# PTS EIIB type-4 domain minibinder: variant log

The target is the PTS EIIB type-4 domain-containing protein from Bacillota.

Target sequence: MAKISLVRVDFRLIHGQVVAKWLKQTQATKIIIVNSTLAKDPTMSNIYKMATPANVKCSIVDIDTFVAAWEKNQLGEGIALILFKDVGTTVQAWKKGFPLEQLQIGGLGAGPGRKAVYQNMTLNKEDAAMLKELSGGGVKVFFQATPEDKQMEFEKVDLNF

Starting binder, a 63-residue minibinder: DKEEERFIRIVAKVLKKEFELFKDMTEEEIYELVKSNLKKNFKEVKNDPKFRKLYEKEKKENQ

This is the structural model for those sequences.
């Protein structure tokens, strides 16, 4: 059974030193990117693997493959950092049986219908509703971009949609 | 060797120029990352037709 050290939503997935900091902080031996579009793009999948430190295994899978891997052998062995690009994909994996105790919102960018709710992290109405569902289901949802940042609990953020 | 070093340097330039996830990294940081991944992950990238096209374009521009 893999130890799940972090489940993170970041719209940039792997970017710069932020991912390296989280991999070091969590002592992750592997990173699992759950993204169906990326899983079907061999060029971009291989580029993301090149962006991963050589001592960390990088897997890029769609939701169904991810959930099946959890059901089969709990994601194998080692220390896993799980990356999603958006809240929706995270909720789909959770509803399909992936156990989720905590969810870090590390980055969600600006866009149409999106409101900054903590620092420069944004939500739209659909994201807010999904995070409320996770929180109501017992998941600790919090905002944190870097290890140096304090965690901000989702339940303490004033959502006025 | 010098040929491998030049190859990795061209790859680092392609990655920084063409791919968003490398924009916040220096070319030297990307160079070291590619070098460390060369035997593990790079064979698939090296042989990717889309990447190869970008590589050949960059190699030509650096002659």
């Amino acid at each position: 059974m893999a130890k799940i050290s972090l489940v993170r939503v970041d719209f940039r997935l792997i970017h710069g030193q932020v991912v390296a900091k989280w991999l070091k902080q969590t002592q992750a031996t592997k990173i699992i990117i759950v993204n169906s579009t990326l899983a079907k793009d061999p060029t971009m999948s291989n580029i993301y693997k090149m962006a991963t430190p050589a001592n960390v295994k990088c897997s890029i899978v769609d939701i169904d493959t991810f959930v099946a891997a959890w059901e089969k052998n709990q994601l194998g062995e080692g220390i896993a950092l799980i990356l999603f690009k958006d809240v929706g994909t995270t909720v789909q994996a959770w509803k399909k049986g992936f156990p989720l105790e905590q969810l870090q919102i590390g980055g969600l960018g600006a866009g149409p219908g999106r409101k900054a709710v903590y620092q420069n992290m944004t939500l739209n109405k659909e994201d807010a509703a999904m995070l409320k569902e996770l929180s109501g289901g017992g998941v600790k949802v919090f905002f944190q971009a870097t290890p140096e940042d304090k965690q901000m609990e989702f339940e303490k953020v004033d959502l006025n949609f | 060797d010098k040929e491998e070093e030049r190859f990795i340097r061209i790859v680092a330039k392609v990655l920084k120029k063409e791919f968003e996830l490398f924009k916040d990294m220096t070319e030297e940081e990307i160079y070291e990352l590619v070098k460390s991944n060369l035997k593990k992950n790079f064979k698939e990238v090296k042989n990717d037709p889309k990447f190869r096209k970008l590589y050949e374009k960059e190699k030509k521009e650096n002659q």

Every structure and every ranking on this page is a computer prediction, and nothing here has been measured in a lab.

## 1. L21P and F22Y

This variant changes two neighbouring residues in the binder loop between helices 1 and 2. In the starting design, binder L21 sits against target Y48 and A51, while binder F22 covers target I47 and A51.

The variant far outperforms the starting design in silico, so both changes carry forward. P21 keeps Y48 and gains a backbone-to-backbone H-bond with target G16. The Y22 side chain H-bonds to the backbone of I47 and A51, and its ring now reaches M50 as well. Nearby, binder E20 forms a salt bridge with target R12. Y22 probably helps by pairing a broad ring with a polar hydroxyl, but the two changes arrive together and the gain can't be divided between them.

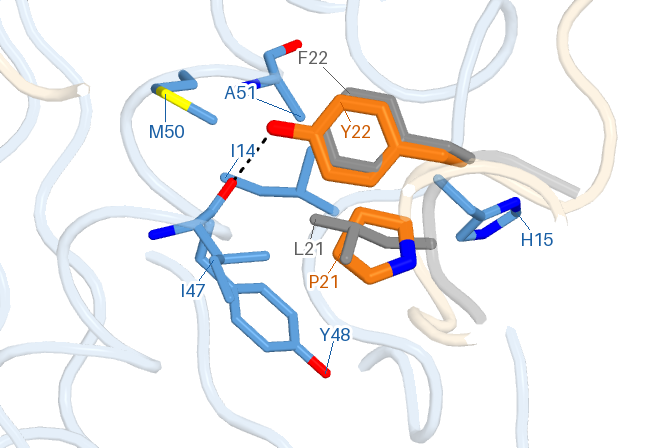
Close-up of L21P and F22Y, with the old side chains in gray, the new ones in orange and target residues I14, H15, I47, Y48, M50 and A51 in blue. These views use one predicted model apiece and draw its polar contacts as dashes; the text counts only contacts that most of the models share.

## 2. E44F

Binder E44 lies on helix 2, where its side chain H-bonds to target N46. The change puts a phenylalanine there.

The variant scores above the working design, and F44 is kept. The new ring lies against T43, N46, I47 and M50, a much wider footprint than the single H-bond it replaces. Binder N37 and F42 both lose their contact with M50 in the process. The likely reason for the gain is that a large nonpolar ring suits I47 and M50 better than a charged carboxylate does.

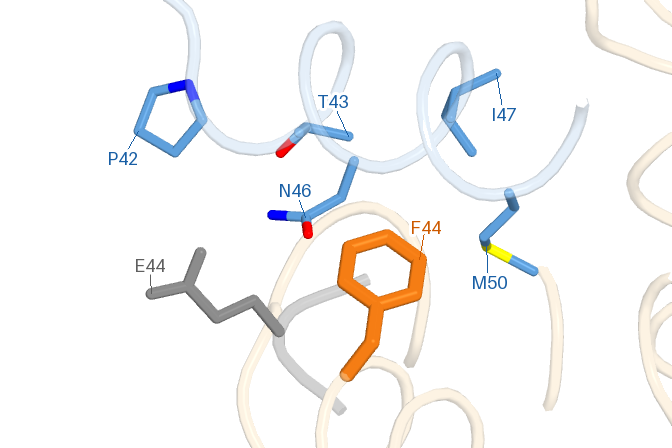
Close-up of E44F with target residues P42, T43, N46, I47 and M50.

## 3. Y31F

Binder Y31 is also on helix 2, but it has no steady contact with the target. The change takes away only its hydroxyl.

In silico, the variant is level with the working design, which therefore stays as it is with Y31. F31 has no steady target contact either. A residue that doesn't meet the target probably has little direct say in predicted binding, and that fits the flat result.

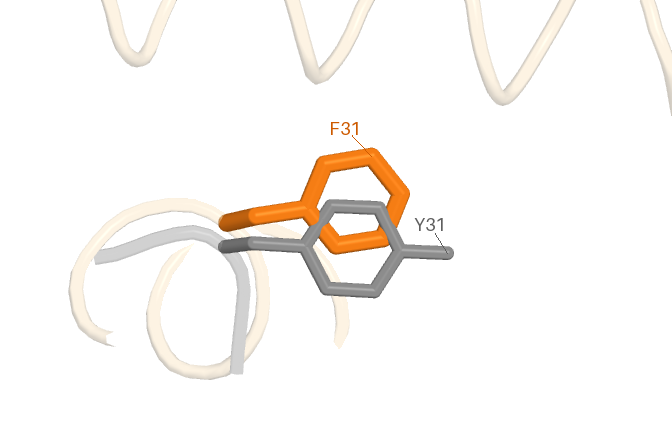
Close-up of Y31F, where no target residue is close enough to be drawn.

## 4. D1G, Y22F, E29R and N47T

Four changes come together here. Binder D1 and N47 have no steady target contact. Y22 H-bonds to the backbone of target I47 and A51 and covers I47, M50 and A51. E29, on helix 2, H-bonds to target Q17.

The variant outperforms the working design, and all four changes are carried forward. F22 loses the H-bonds but keeps its contact with all three target residues. R29 now lies along Q17 without an H-bond, and positions 1 and 47 still have no steady contact. The backbone H-bond between P21 and G16 disappears, while N37 regains A54. The ring at position 22 seems to matter more than its hydroxyl, though no variant tests Y22F alone, and the source of the gain stays open.

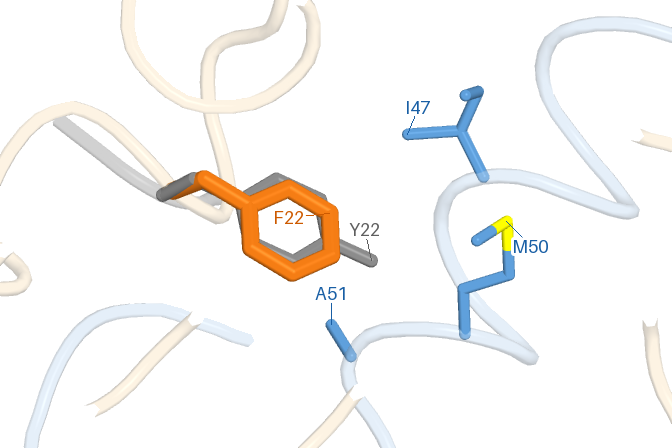
Close-up of Y22F with target residues I47, M50 and A51.

## 5. F22I

The working design now has F22 in the loop, against target I47, M50 and A51. This single change replaces the ring with a smaller, branched aliphatic side chain.

The variant falls far below the working design, and F22 stays. I22 reaches only A51. Binder L15 picks up I47 and D24 gains an H-bond to the backbone of G16, yet neither makes up for the loss in the prediction. Isoleucine is probably too small to cover the patch that the phenyl ring spans.

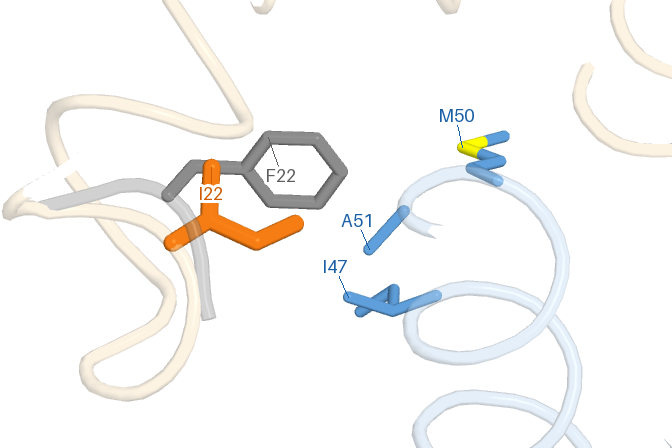
Close-up of F22I with target residues I47, M50 and A51.

## 6. P21Q, R29E, F44E and T47N

Binder P21 touches target I47 and Y48, R29 lies along Q17, and F44 covers T43, N46, I47 and M50. T47 has no steady target contact. The changes make three of these positions polar or acidic and swap one polar residue for another at 47.

The variant far underperforms the working design, and none of its changes is kept. Q21 H-bonds to Y48 but loses I47. E29 has no steady contact, E44 is left with only a faint one to N46, and the salt bridge between E20 and R12 is gone. Putting a charge where F44 met I47 and M50 is a likely part of the problem, although the four changes can't be separated.

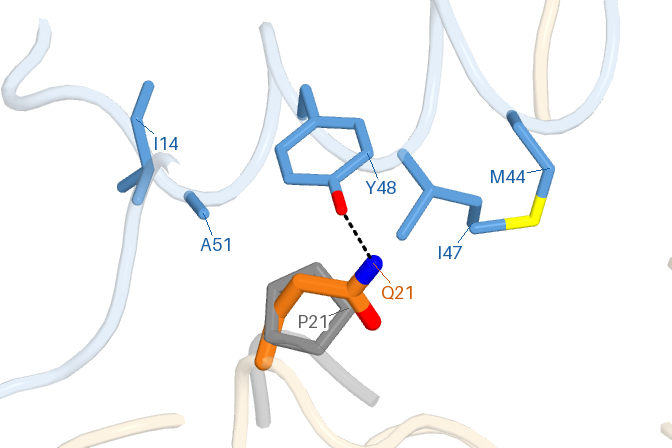
Close-up of P21Q with target residues I14, M44, I47, Y48 and A51.

## 7. F19Y, P21I, R29E and F44M

Binder F19, in the loop after helix 1, sits against target M44 and I47. P21 touches I47 and Y48, R29 meets Q17, and F44 covers T43, N46, I47 and M50.

This variant also scores far below the working design, which is unchanged. The direct contacts hardly explain why: Y19, I21 and M44 keep the same target neighbours as the residues they replace, and E29 even gains an H-bond to Q17. The losses lie elsewhere, including the salt bridge between E20 and R12 and F22's contact with M50. Losing that pairing of opposite charges may contribute, but the contacts alone don't settle it.

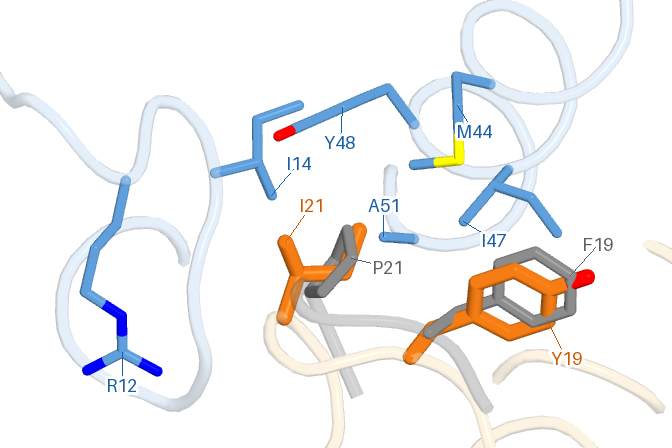
Close-up of P21I and F19Y with target residues R12, I14, M44, I47, Y48 and A51.

## 8. F19I, P21I, L33E and F51H

Four binder positions change. F19 touches target M44 and I47, P21 touches I47 and Y48, L33 on helix 2 rests on A51, and F51 on helix 3 rests on I47.

In silico, the variant does far worse than the working design, and all four original residues stay. The model finds no placement reliable enough to read contacts from. A plausible cause is the loss of nonpolar surface, since L33E puts a charge beside A51 and F51H a more polar ring beside I47, but the bundle hides each change's share.

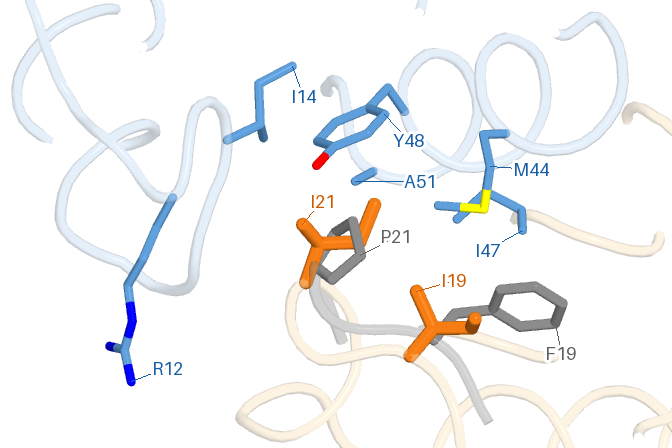
Close-up of P21I and F19I with target residues R12, I14, M44, I47, Y48 and A51.

## 9. M25P

Binder M25 sits in the loop just before helix 2, with its side chain against target G16. It is the only residue changed.

The variant scores far below the working design, so M25 remains. No dependable binding pose comes out of the prediction, which means there are no new contacts to compare. Proline is shorter than methionine and restricts the backbone, so it may disturb both the contact with G16 and the shape of the loop.

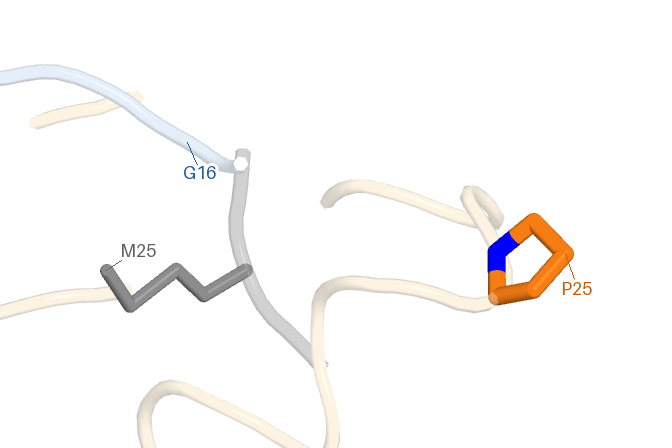
Close-up of M25P, laid onto the earlier design's pose, with target residue G16.

## 10. K50H

Binder K50, on helix 3, lies against target T43. The change swaps its long, charged chain for a histidine ring.

The variant matches the working design in silico, and K50 is retained. H50 makes only a slight contact with T43, and N37 no longer touches A54. The contact at T43 is probably a minor one, since weakening it changes so little.

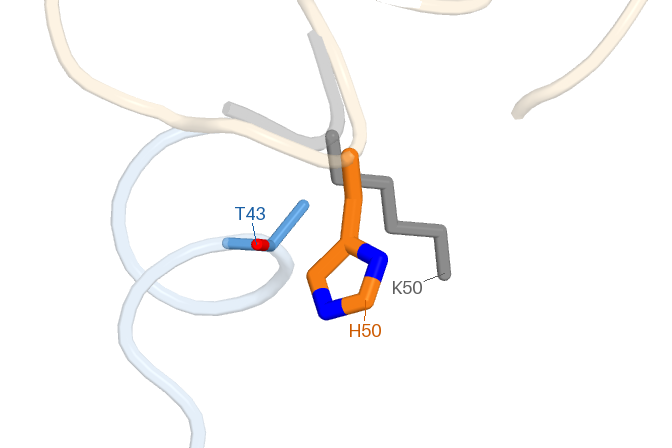
Close-up of K50H with target residue T43.

## 11. F19I and F44M

Both changes replace a ring with a flexible or branched nonpolar chain. Binder F19 touches target M44 and I47, and F44 covers T43, N46, I47 and M50.

The pair far underperforms the working design, and both phenylalanines stay. I19 still meets M44 and I47, but M44 of the binder keeps only T43 and I47. L15 also loses target M50, and M25 loses G16. Nonpolar character alone is probably not enough here, and the aromatic rings seem to matter, though the two positions aren't tested apart.

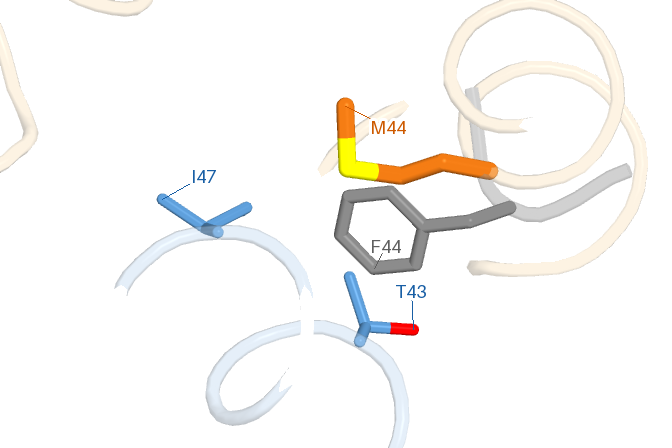
Close-up of F44M, with the old binder laid onto the new pose, and target residues T43 and I47.

## 12. F22I and F44K

Binder F22 covers target I47, M50 and A51, and F44 covers T43, N46, I47 and M50. One ring becomes aliphatic and the other a positively charged chain.

The variant lands far below the working design, and neither change is adopted. The prediction gives no trustworthy pose, so the new contacts can't be read. F22I is already far worse by itself, which could account for much of this result. The lysine charge near I47 and M50 may add to it, but its own effect isn't isolated.

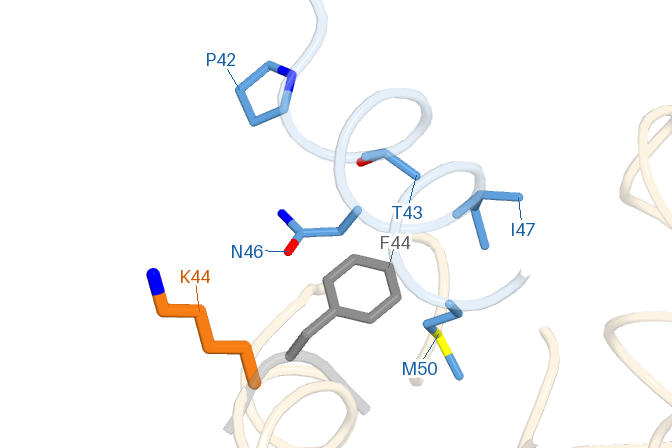
Close-up of F44K, laid onto the earlier design's pose, with target residues P42, T43, N46, I47 and M50.

## 13. L15M, F19Y, F22A and R29Q

Binder L15, on helix 1, touches target M50. F19 touches M44 and I47, F22 covers I47, M50 and A51, and R29 lies along Q17.

In silico, the variant is far weaker than the working design, which keeps all four residues. M15 still reaches M50. Y19 shifts to I47, Y48 and A51 and H-bonds to the backbone of I14, while A22 has no steady contact and Q29 only grazes Q17. Alanine's tiny side chain probably leaves the patch under position 22 uncovered, although the other changes may also play a part.

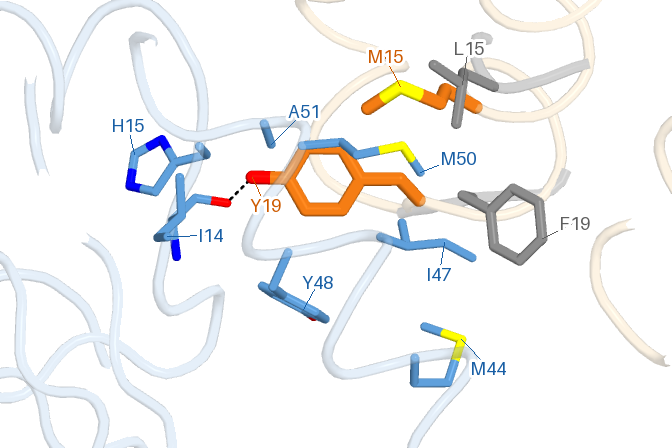
Close-up of F19Y and L15M with target residues I14, H15, M44, I47, Y48, M50 and A51.

## 14. F22M

Again F22 changes alone. Its ring covers target I47, M50 and A51, and methionine offers a long, flexible, nonpolar chain instead.

The variant underperforms the working design, though by less than F22I does, and F22 stays. M22 keeps M50 and A51 but loses I47. F19 gains T43, and N37 loses A54. Methionine is long enough to hold part of the patch, but it probably can't replace the broad face of the ring.

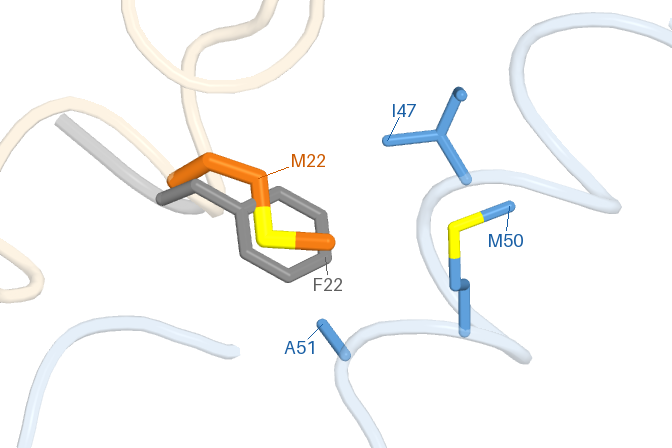
Close-up of F22M with target residues I47, M50 and A51.

## 15. E20N, K23A, F44M and V45A

Binder E20 forms a salt bridge with target R12, and K23 has no steady contact. On helix 2, F44 covers T43, N46, I47 and M50, and V45 rests on M50.

The variant scores far below the working design, and nothing carries over. N20 scarcely meets R12, M44 of the binder keeps only N46 and M50, and A45 has no steady contact. Asparagine has no charge to pair with R12, which is one likely cost among several that can't be untangled.

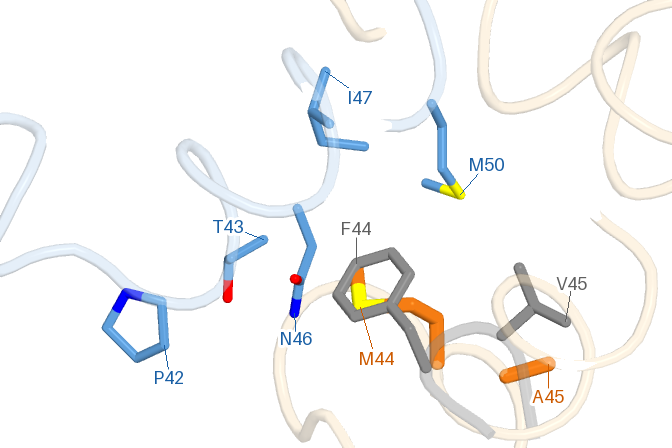
Close-up of F44M and V45A with target residues P42, T43, N46, I47 and M50.

## 16. P21E, R29E, F44M and P49K

Binder P21 touches target I47 and Y48, R29 lies along Q17, and F44 covers T43, N46, I47 and M50. P49, at the start of helix 3, has no steady target contact.

This variant is far behind the working design in silico, and all four positions stay as they were. M44 of the binder keeps all four neighbours of F44. E21 H-bonds to Y48 but loses I47, E29 has no steady contact, and the salt bridge between E20 and R12 is lost. A charged side chain at position 21 is probably a poor partner for I47, but the contacts don't show which change costs most.

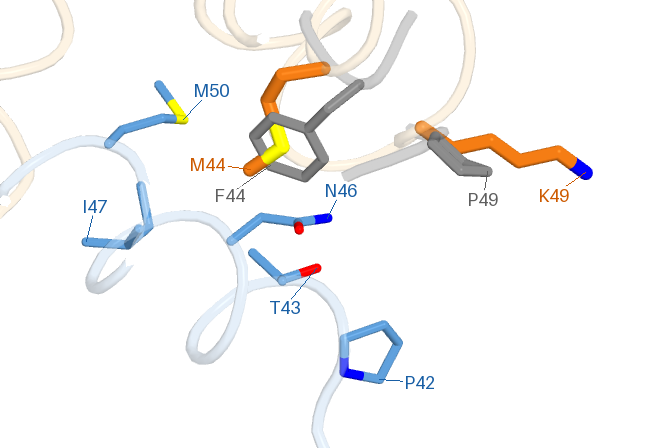
Close-up of F44M and P49K with target residues P42, T43, N46, I47 and M50.

## 17. V11I, E20A, F22M and F44H

Binder V11, on helix 1, makes a marginal contact with target M50. E20 forms its salt bridge with R12, F22 covers I47, M50 and A51, and F44 covers T43, N46, I47 and M50.

The variant far underperforms the working design, and none of the changes is kept. The whole binder shifts on the target. H44 touches only P42, M22 keeps I47 and M50, and I11 has no steady contact. Both E20 and D24 lose their salt bridges with R12. Alanine can't pair with that positive charge, which may help explain the drop, but F22M already scores lower alone and the shift blurs the rest.

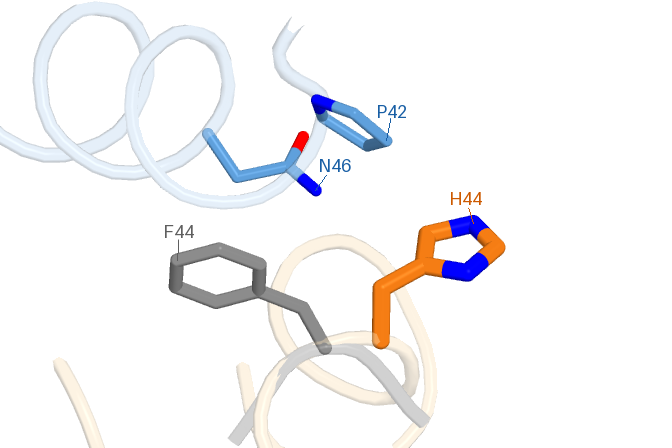
Close-up of F44H, with the old binder laid onto the new pose, and target residues P42 and N46.

## 18. K23R and S36A

Binder K23, in the loop, has no steady target contact. S36, on helix 2, makes only a marginal one with target A54.

The variant ties with the working design, which keeps K23 and S36. R23 still has no steady contact, A36 stays at the edge of A54, and N37 loses its contact with A54. Both positions are probably too peripheral for such modest changes to matter.

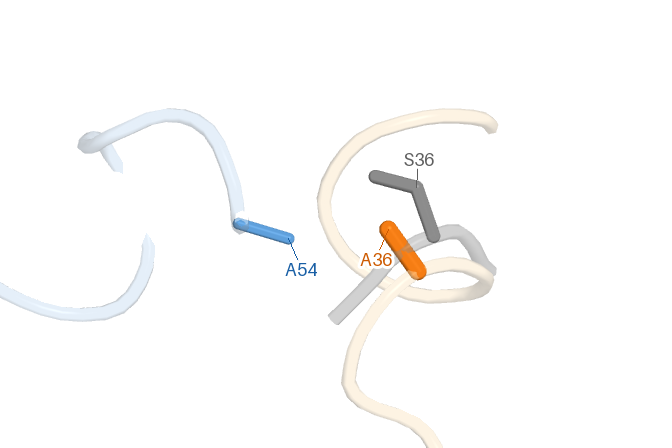
Close-up of S36A with target residue A54.

## The best design

The best design overall is variant 4. It carries D1G, L21P, E29R, E44F and N47T, with position 22 back to the original phenylalanine, and it far outperforms the starting design in silico.

Final binder sequence: GKEEERFIRIVAKVLKKEFEPFKDMTEERIYELVKSNLKKNFKFVKTDPKFRKLYEKEKKENQ

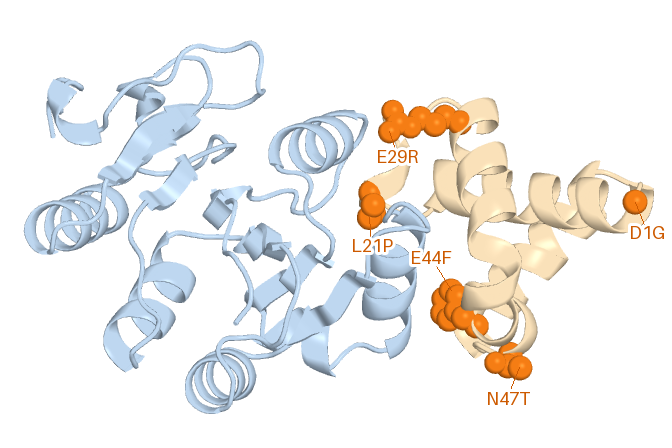
The whole final complex, with the target in pale blue, the binder in pale orange and the side chains that differ from the start as orange spheres.

## What this target wants from a binder

The predictions favor a broad nonpolar face against the target's I47, M50 and A51, built mostly from rings. Position 22 has the clearest evidence: phenylalanine does well there, while methionine alone scores lower and isoleucine alone far lower. Tyrosine also appears in a strong variant, so a hydroxyl seems tolerable.

At position 44, phenylalanine alone improves on glutamate. Methionine, lysine, histidine and a return to glutamate appear only in bundles that score far lower, so a large ring is the favored choice, with the cost of each alternative unproven. The same caution applies to F19, whose replacements by tyrosine and isoleucine were never tested alone.

In the loop, proline at 21 is part of the best design, and glutamine, isoleucine and glutamate each appear only in far weaker bundles. M25 is worth keeping, since proline there is far worse by itself. Acidic residues at 20 and 24 suit the target's R12. Every bundle that changes E20 scores far lower, while D24 was never varied. Arginine at 29 belongs to the best design, but its own contribution is unknown.

Positions 23, 31, 36 and 50 tolerate the modest swaps tried, so they are reasonable places to adjust other properties. The main things to avoid are small or aliphatic side chains at 22, charge at 44 and proline at 25.